The target is charged multivesicular body protein 1a from Schistosoma, or possibly one domain of it.

Target sequence: MFGNRTDKLQDSLIQLRISAKQVMRFSEKAARESEVQKQKLKKALTSGNIECGRIYAENAIRKQKESTNYLRMASRFDAVQSRVQTALTMNQVYFYRHCNFRW

Starting antibody Fv, numbered sequentially along each chain: VH: QVQLVQSGAEVKKPGASVKVSCKASGYTFTGHPMNWVRQAPGQGLEWIGWIFPPSGFTKYNEKFKGRVTMTRDTSISTAYMELSRLRSDDTAVYYCATEEVLDEKGLEYWGQGTLVTVSS VL: DIQMTQSPSSLSASVGDRVTITCKASQNILSYLAWFQQKPGKAPKALIYSASNLQSGVPSRFSGSGSGTDFTLTISSLQPEDFATYYCQQDLFFPYTFGQGTKLEIK

Folding the sequences together gives this model.
Amino acid sequence: MFGNRTDKLQDSLIQLRISAKQVMRFSEKAARESEVQKQKLKKALTSGNIECGRIYAENAIRKQKESTNYLRMASRFDAVQSRVQTALTMNQVYFYRHCNFRW
Amino acid sequence: QVQLVQSGAEVKKPGASVKVSCKASGYTFTGHPMNWVRQAPGQGLEWIGWIFPPSGFTKYNEKFKGRVTMTRDTSISTAYMELSRLRSDDTAVYYCATEEVLDEKGLEYWGQGTLVTVSS
Amino acid sequence: DIQMTQSPSSLSASVGDRVTITCKASQNILSYLAWFQQKPGKAPKALIYSASNLQSGVPSRFSGSGSGTDFTLTISSLQPEDFATYYCQQDLFFPYTFGQGTKLEIK
Repeated sequence: MFGNRTDKLQDSLIQLRISAKQVMRFSEKAARESEVQKQKLKKALTSGNIECGRIYAENAIRKQKESTNYLRMASRFDAVQSRVQTALTMNQVYFYRHCNFRW
Repeated sequence: QVQLVQSGAEVKKPGASVKVSCKASGYTFTGHPMNWVRQAPGQGLEWIGWIFPPSGFTKYNEKFKGRVTMTRDTSISTAYMELSRLRSDDTAVYYCATEEVLDEKGLEYWGQGTLVTVSS
Repeated sequence: DIQMTQSPSSLSASVGDRVTITCKASQNILSYLAWFQQKPGKAPKALIYSASNLQSGVPSRFSGSGSGTDFTLTISSLQPEDFATYYCQQDLFFPYTFGQGTKLEIK
């Protein structure tokens, strides 16, 4: 009846969630790398090494922006997921109305 | 050693708001999402949402959207959850829990819980 | 929302018993399933992640299995400290959802 199309929509939701989780993993990794650079910055400033400190600060900013960009990509997957979930819900309502009423 | 220490118990009247804090130590606060989960007396666990501390991005359970706000202060490694327009069925223990996304270990470490009692 | 249904809701067992708790998801969640232990008045403690992997410091008598919609937590030889409530949780789809819990009591 609607089983094959429902299965394809559910598989699409799973793949979107896996993609969103992978992008979130990249975001978390980038955020952790930014923090590593911040710790190196603190050590460099404490030892008076201003030139290395500048490099570490620039690296920390770059990694933080990278992390934010991955979160924006994950948000795009969430938006697509909402549309797919709506389609799946509508398909189930149509099935219920048509199968139950034929009886 | 990872530690999440939450603010103390709260007693509130219906219609008020509560803000629970969760101070983290022993790990990189900005490297992990912070989740909030509640448990009504004698009941199971209910996920409220999470916040990603570096950006402040949040995701809320639709059940609480419009009444919950999650924030953080990265300078003191502290996450906050505020629930507004309280009603008696919001009485619960509220937990914060760190999520380990990179290694997929889920809600690995939990705070001690904060009892919020809503009574007239 | 993904409904997580645990069986049984409660059970009694003796020290040394093999205990099996099941968890069923209303939709395919692959292996995105965690198990938690909770004792009265305490926060949940993570036991199993990704259906079958032990969290650090969890005794090897705990094991998890399953994928898709059907999952199992097994305690191979029950110890006195294992009497608690156990929850499954899916973390593939938002909102994250928990099973209703299985209370494990001493016989």

All structures and binding effects described here come from computer prediction, not from laboratory measurement.

## Step 1: Three positions, both chains

Heavy Val101 touches target Met24, Arg25 and Glu28, light Asn28 touches target Ile14, and light Leu92 lies against target Arg17, hydrogen-bonding to it through the backbone. Does combining heavy Val101His, light Asn28Met and light Leu92Asp cost affinity?

Prediction: Yes, a great deal. The variant cannot be placed reliably on the target, and no single change can be blamed. The starting design remains the running best.

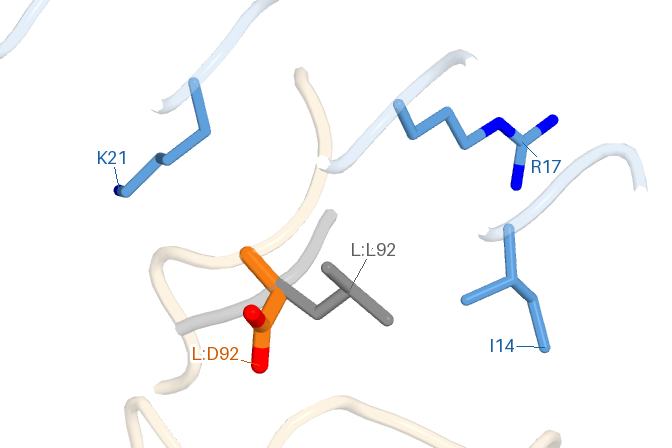
Light Leu92Asp near target Ile14, Arg17 and Lys21, with the old side chain gray, the new one orange and target residues blue. Each close-up shows one of several predicted models, with close polar atoms joined by dashes; the text goes by what most predictions agree on, which may be fewer bonds.

## Step 2: Light 92

Could you tell me whether light Leu92Val alone, at that contact with target Arg17, weakens or strengthens the grip?

Prediction: It weakens it sharply and is discarded. Again no dependable binding arrangement emerges. Valine is shorter and branches next to the backbone, so leucine's reach or shape may be needed here.

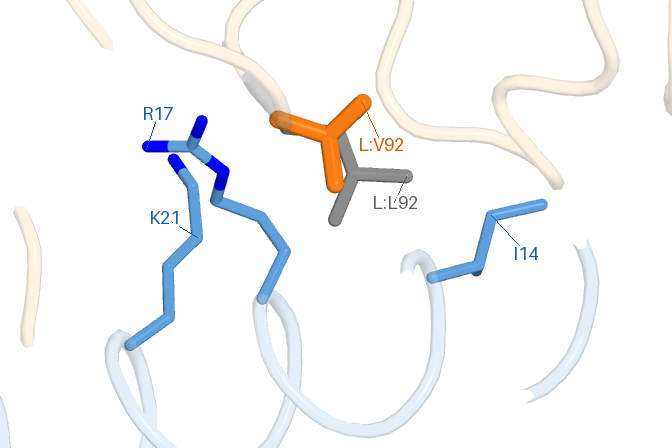
Light Leu92Val near target Ile14, Arg17 and Lys21.

## Step 3: Heavy 102

Heavy Leu102, in CDR-H3, touches target Arg32 and makes backbone hydrogen bonds to Arg25 and Glu28. Is Leu102Asp expected to enhance or reduce affinity?

Prediction: Neither, so leucine stays. Aspartate keeps the Glu28 bond and forms a salt bridge with Arg32, but the Arg25 bond goes, and heavy His32 and Glu100 let go of Arg32. Gains and losses probably cancel.

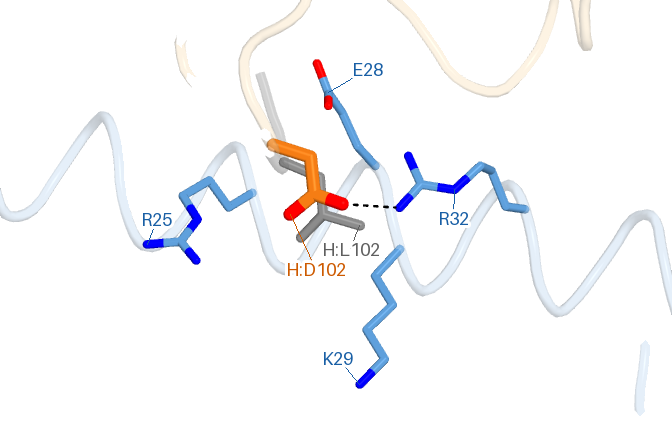
Heavy Leu102Asp with target Arg25, Glu28, Lys29 and Arg32.

## Step 4: Light 94

Light Phe94, in CDR-L3, rests against target Arg17. Should Phe94Tyr be avoided?

Prediction: No, it boosts binding greatly and joins the running best. Tyrosine keeps Arg17 and reaches target Asp78. Heavy Lys59 gains a salt bridge to Asp78 and heavy His32 a hydrogen bond to target Glu28, while some contacts with target Arg32 and Met24 lapse. The added hydroxyl plausibly suits this charged patch better than a bare ring.

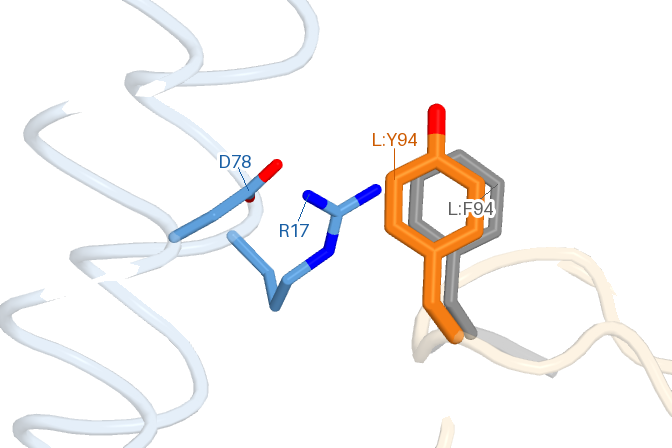
Light Phe94Tyr with target Arg17 and Asp78.

## Step 5: Heavy 33

Heavy Pro33, in CDR-H1, has no consistent contact with the target. Is the binder improved by Pro33Arg?

Prediction: It appears not; binding is about the same, and proline stays. Arginine reaches target Met24, and heavy Gly31 and Glu100 gain contact with target Arg32. However, heavy Thr28 leaves target Glu35 and heavy His32 loses its bond to target Glu28, suggesting an even trade.

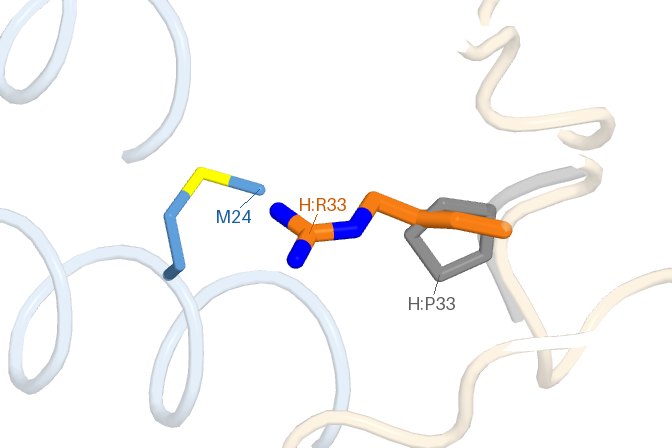
Heavy Pro33Arg with target Met24.

## Step 6: Three aromatic residues

Heavy Phe57 touches target Leu71, light Tyr32 touches target Ile18 and Lys21, and light Tyr94 touches target Arg17 and Asp78. Does a variant with heavy Phe57Pro, light Tyr32Arg and light Tyr94Lys lose affinity?

Prediction: Yes, severely, and all three are dropped. The model finds no convincing fit. Stripping away rings while adding positive charge near Arg17 and Lys21 could be responsible, but the individual effects cannot be separated.

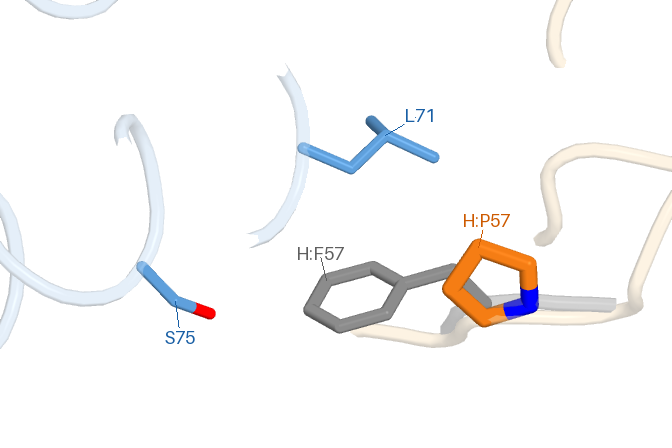
Heavy Phe57Pro, laid onto the earlier design's pose, with target Leu71 and Ser75.

## Step 7: Heavy 101

Heavy Val101, in CDR-H3, touches target Met24 and Arg25, and its backbone hydrogen-bonds to Glu28. Would Val101Thr loosen or tighten the grip?

Prediction: It tightens it and enters the running best. Threonine gives up Met24 and Arg25, settling against Glu28 and hydrogen-bonding to it. Heavy Glu100 no longer sits close to that like-charged residue, and heavy Gly31, Pro33 and Phe52 gain contacts, though heavy Leu102 loses its Glu28 bond. A hydroxyl on a valine-sized side chain likely makes a better neighbor for the carboxylate.

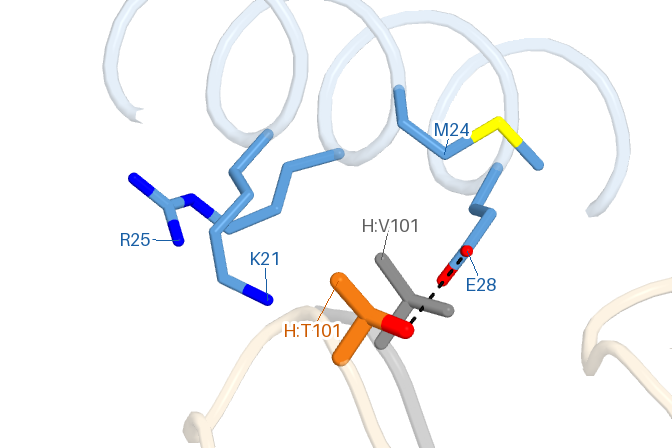
Heavy Val101Thr with target Lys21, Met24, Arg25 and Glu28.

## Step 8: Heavy 31

The backbone of heavy Gly31 hydrogen-bonds to target Arg32. Is Gly31Tyr expected to raise or lower affinity?

Prediction: Neither, and glycine is kept. Tyrosine lies against target Arg32 and Glu35, and light Leu92 picks up target Lys21, but the backbone bond is lost. The extra surface contact may merely compensate for it.

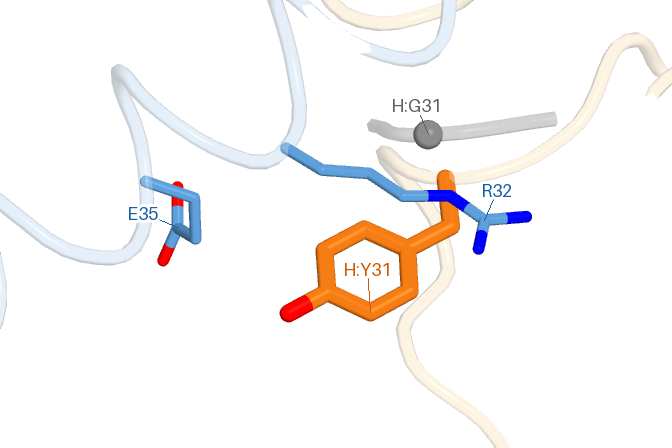
Heavy Gly31Tyr with target Arg32 and Glu35.

## Step 9: Light 94

In the running best, light Tyr94 leans on target Arg17. Should the reversal Tyr94Phe be avoided?

Prediction: Yes, binding drops, so tyrosine stays. Phenylalanine still touches Arg17, and the contacts do not explain the loss. Together with step 4, though, the result points to the hydroxyl, the only difference between these side chains.

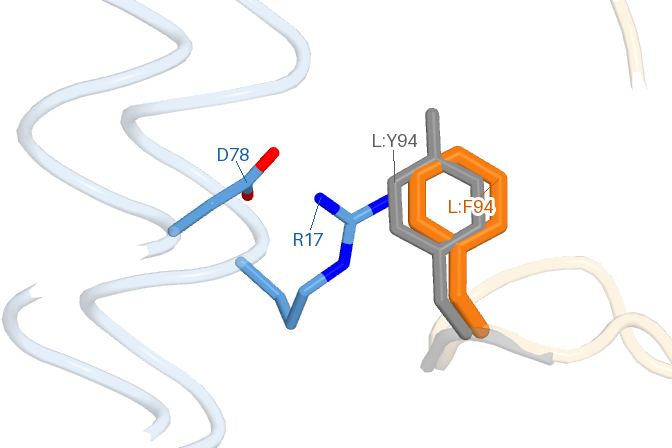
Light Tyr94Phe with target Arg17 and Asp78.

## Step 10: Heavy 102

Heavy Leu102 now lies along target Arg25, Lys29 and Arg32. Does Leu102Phe improve the binder?

Prediction: Apparently not; little changes, and it is not adopted. The ring meets the same residues. These long, flexible side chains may accommodate several shapes without rewarding extra bulk.

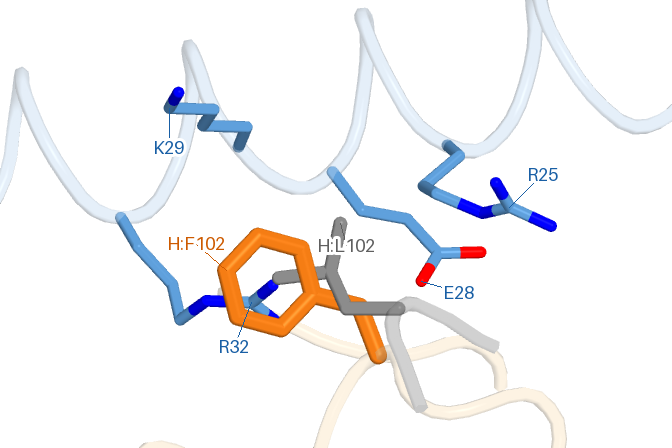
Heavy Leu102Phe with target Arg25, Glu28, Lys29 and Arg32.

## Step 11: Heavy 52

Heavy Phe52, in CDR-H2, contacts target Met24, Glu28 and Ala31. Does the Phe52Leu variant lose affinity?

Prediction: Yes, heavily, so phenylalanine remains. Leucine keeps Met24 and finds target Leu71, but loses Glu28 and Ala31. A broad, flat ring seems necessary to span these turns of the helix.

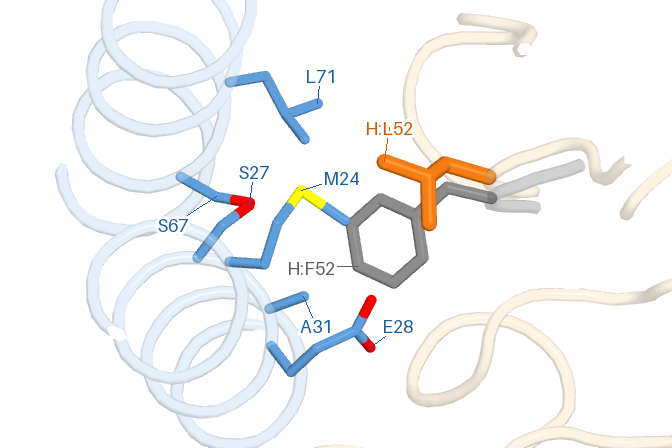
Heavy Phe52Leu with target Met24, Ser27, Glu28, Ala31, Ser67 and Leu71.

## Step 12: Heavy 57

Heavy Phe57, also in CDR-H2, touches target Leu71 and Ser75. Could you say whether Phe57Ile weakens or strengthens the grip?

Prediction: Neither; it is essentially unchanged, as is the running best. Isoleucine loses Ser75 but holds Leu71, so hydrophobic contact with that leucine probably matters more than having a ring.

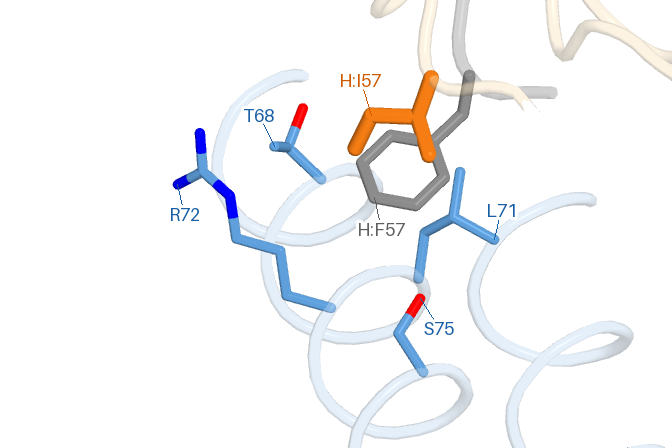
Heavy Phe57Ile with target Thr68, Leu71, Arg72 and Ser75.

## Step 13: Heavy 52

Heavy Phe52 still covers target Met24, Glu28 and Ala31. Is Phe52Thr expected to enhance or reduce affinity?

Prediction: It reduces affinity greatly and is set aside. Threonine touches only target Leu71, and heavy Gly31 loses its backbone bond to target Arg32. Like leucine, it appears too small to cover the ring's footprint.

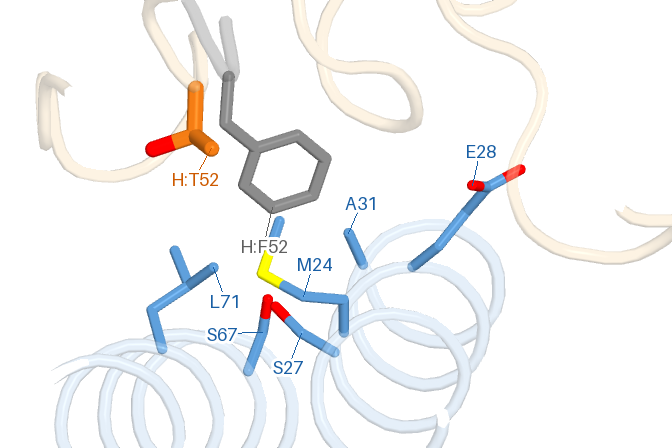
Heavy Phe52Thr with target Met24, Ser27, Glu28, Ala31, Ser67 and Leu71.

## Step 14: Light 94

Light Tyr94 sits against target Arg17. Is Tyr94Ile a change to avoid?

Prediction: Yes, binding falls, and tyrosine is retained. Isoleucine only grazes Arg17. It offers neither a flat face for the arginine nor a polar tip, which may explain the decline.

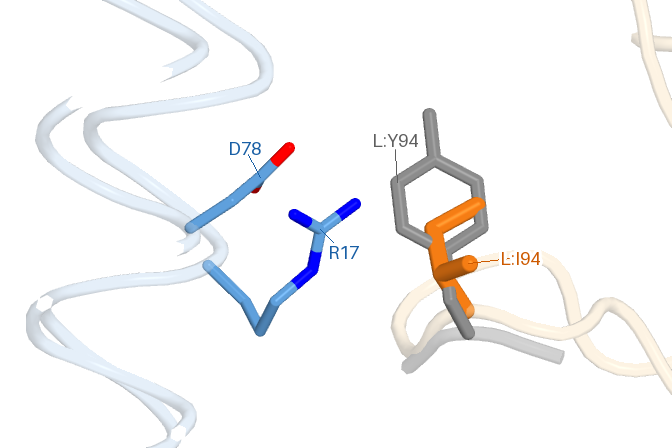
Light Tyr94Ile with target Arg17 and Asp78.

## Step 15: Light 28

Light Asn28, in CDR-L1, touches target Ile14. Is the binder improved by Asn28Ile?

Prediction: It appears not; binding worsens sharply, so asparagine stays. Isoleucine still touches Ile14, leaving the loss unexplained by contacts. Asparagine may help shape the loop.

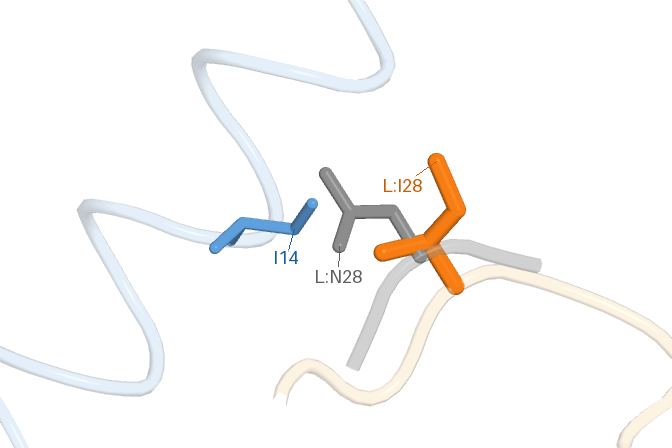
Light Asn28Ile with target Ile14.

## Step 16: Three heavy positions

Heavy Pro54 brushes target Ala31 and Gln64, heavy Ser55 skims target Leu71, and heavy Leu102 lies along target Arg25, Lys29 and Arg32. Does combining Pro54Ala, Ser55Thr and Leu102Glu cost affinity?

Prediction: No, the variant gains affinity and becomes the running best. Ala54 makes a backbone hydrogen bond to Gln64, Thr55 rests on Leu71, and Glu102 forms a salt bridge with Arg32. Heavy Thr28, Phe52 and Phe57 add contacts, while light Leu30 leaves target Ile18. Replacing proline frees a backbone NH, threonine adds a methyl group, and glutamate reaches farther than the aspartate of step 3. Any of these could help, but none is tested alone.

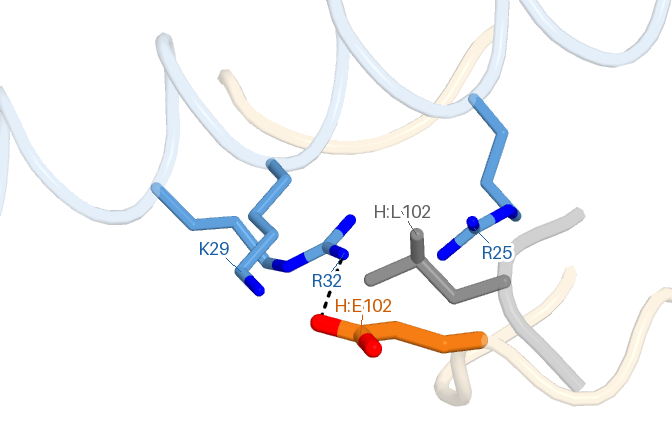
Heavy Leu102Glu with target Arg25, Lys29 and Arg32.

## The resulting design

The best design overall carries light Phe94Tyr and heavy Pro54Ala, Ser55Thr, Val101Thr and Leu102Glu. It is predicted to bind far better than the start, with a confidently modelled interface.

Final sequence: VH: QVQLVQSGAEVKKPGASVKVSCKASGYTFTGHPMNWVRQAPGQGLEWIGWIFPATGFTKYNEKFKGRVTMTRDTSISTAYMELSRLRSDDTAVYYCATEETEDEKGLEYWGQGTLVTVSS VL: DIQMTQSPSSLSASVGDRVTITCKASQNILSYLAWFQQKPGKAPKALIYSASNLQSGVPSRFSGSGSGTDFTLTISSLQPEDFATYYCQQDLFYPYTFGQGTKLEIK

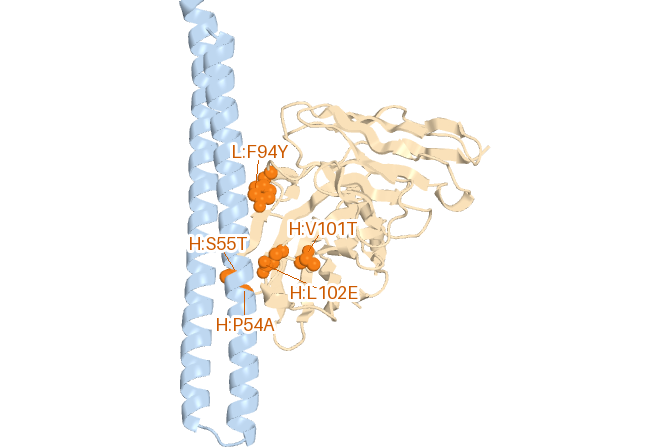
The whole final complex, with the target pale blue, the binder pale orange and side chains that differ from the start as orange spheres.

## What does this target want from a binder?

The predictions favor a light chain that covers the helical stretch from target Leu13 to Lys21. Around target Arg17, they prefer leucine at light 92 and tyrosine at light 94, with light Phe93 alongside. Light Tyr32 and Asp91 meet target Lys21, and asparagine at light 28 does better than isoleucine despite its hydrophobic neighbor, target Ile14.

On the heavy chain, they favor the ring of Phe52 over target Met24 and Glu28, and either phenylalanine or isoleucine at 57 against target Leu71. Threonine is preferred to valine at heavy 101, although its bond to target Glu28 does not persist in the final model. Heavy 102 is tolerant, and its glutamate, paired with target Arg32, is supported only together with Ala54 and Thr55.

The predictions argue against shrinking heavy Phe52, shortening light Leu92, removing the hydroxyl of light Tyr94 or putting isoleucine at light 28. Extra bulk at heavy 31, 33 or 102 brings no expected gain, and a new contact may be worth little if it displaces an existing one.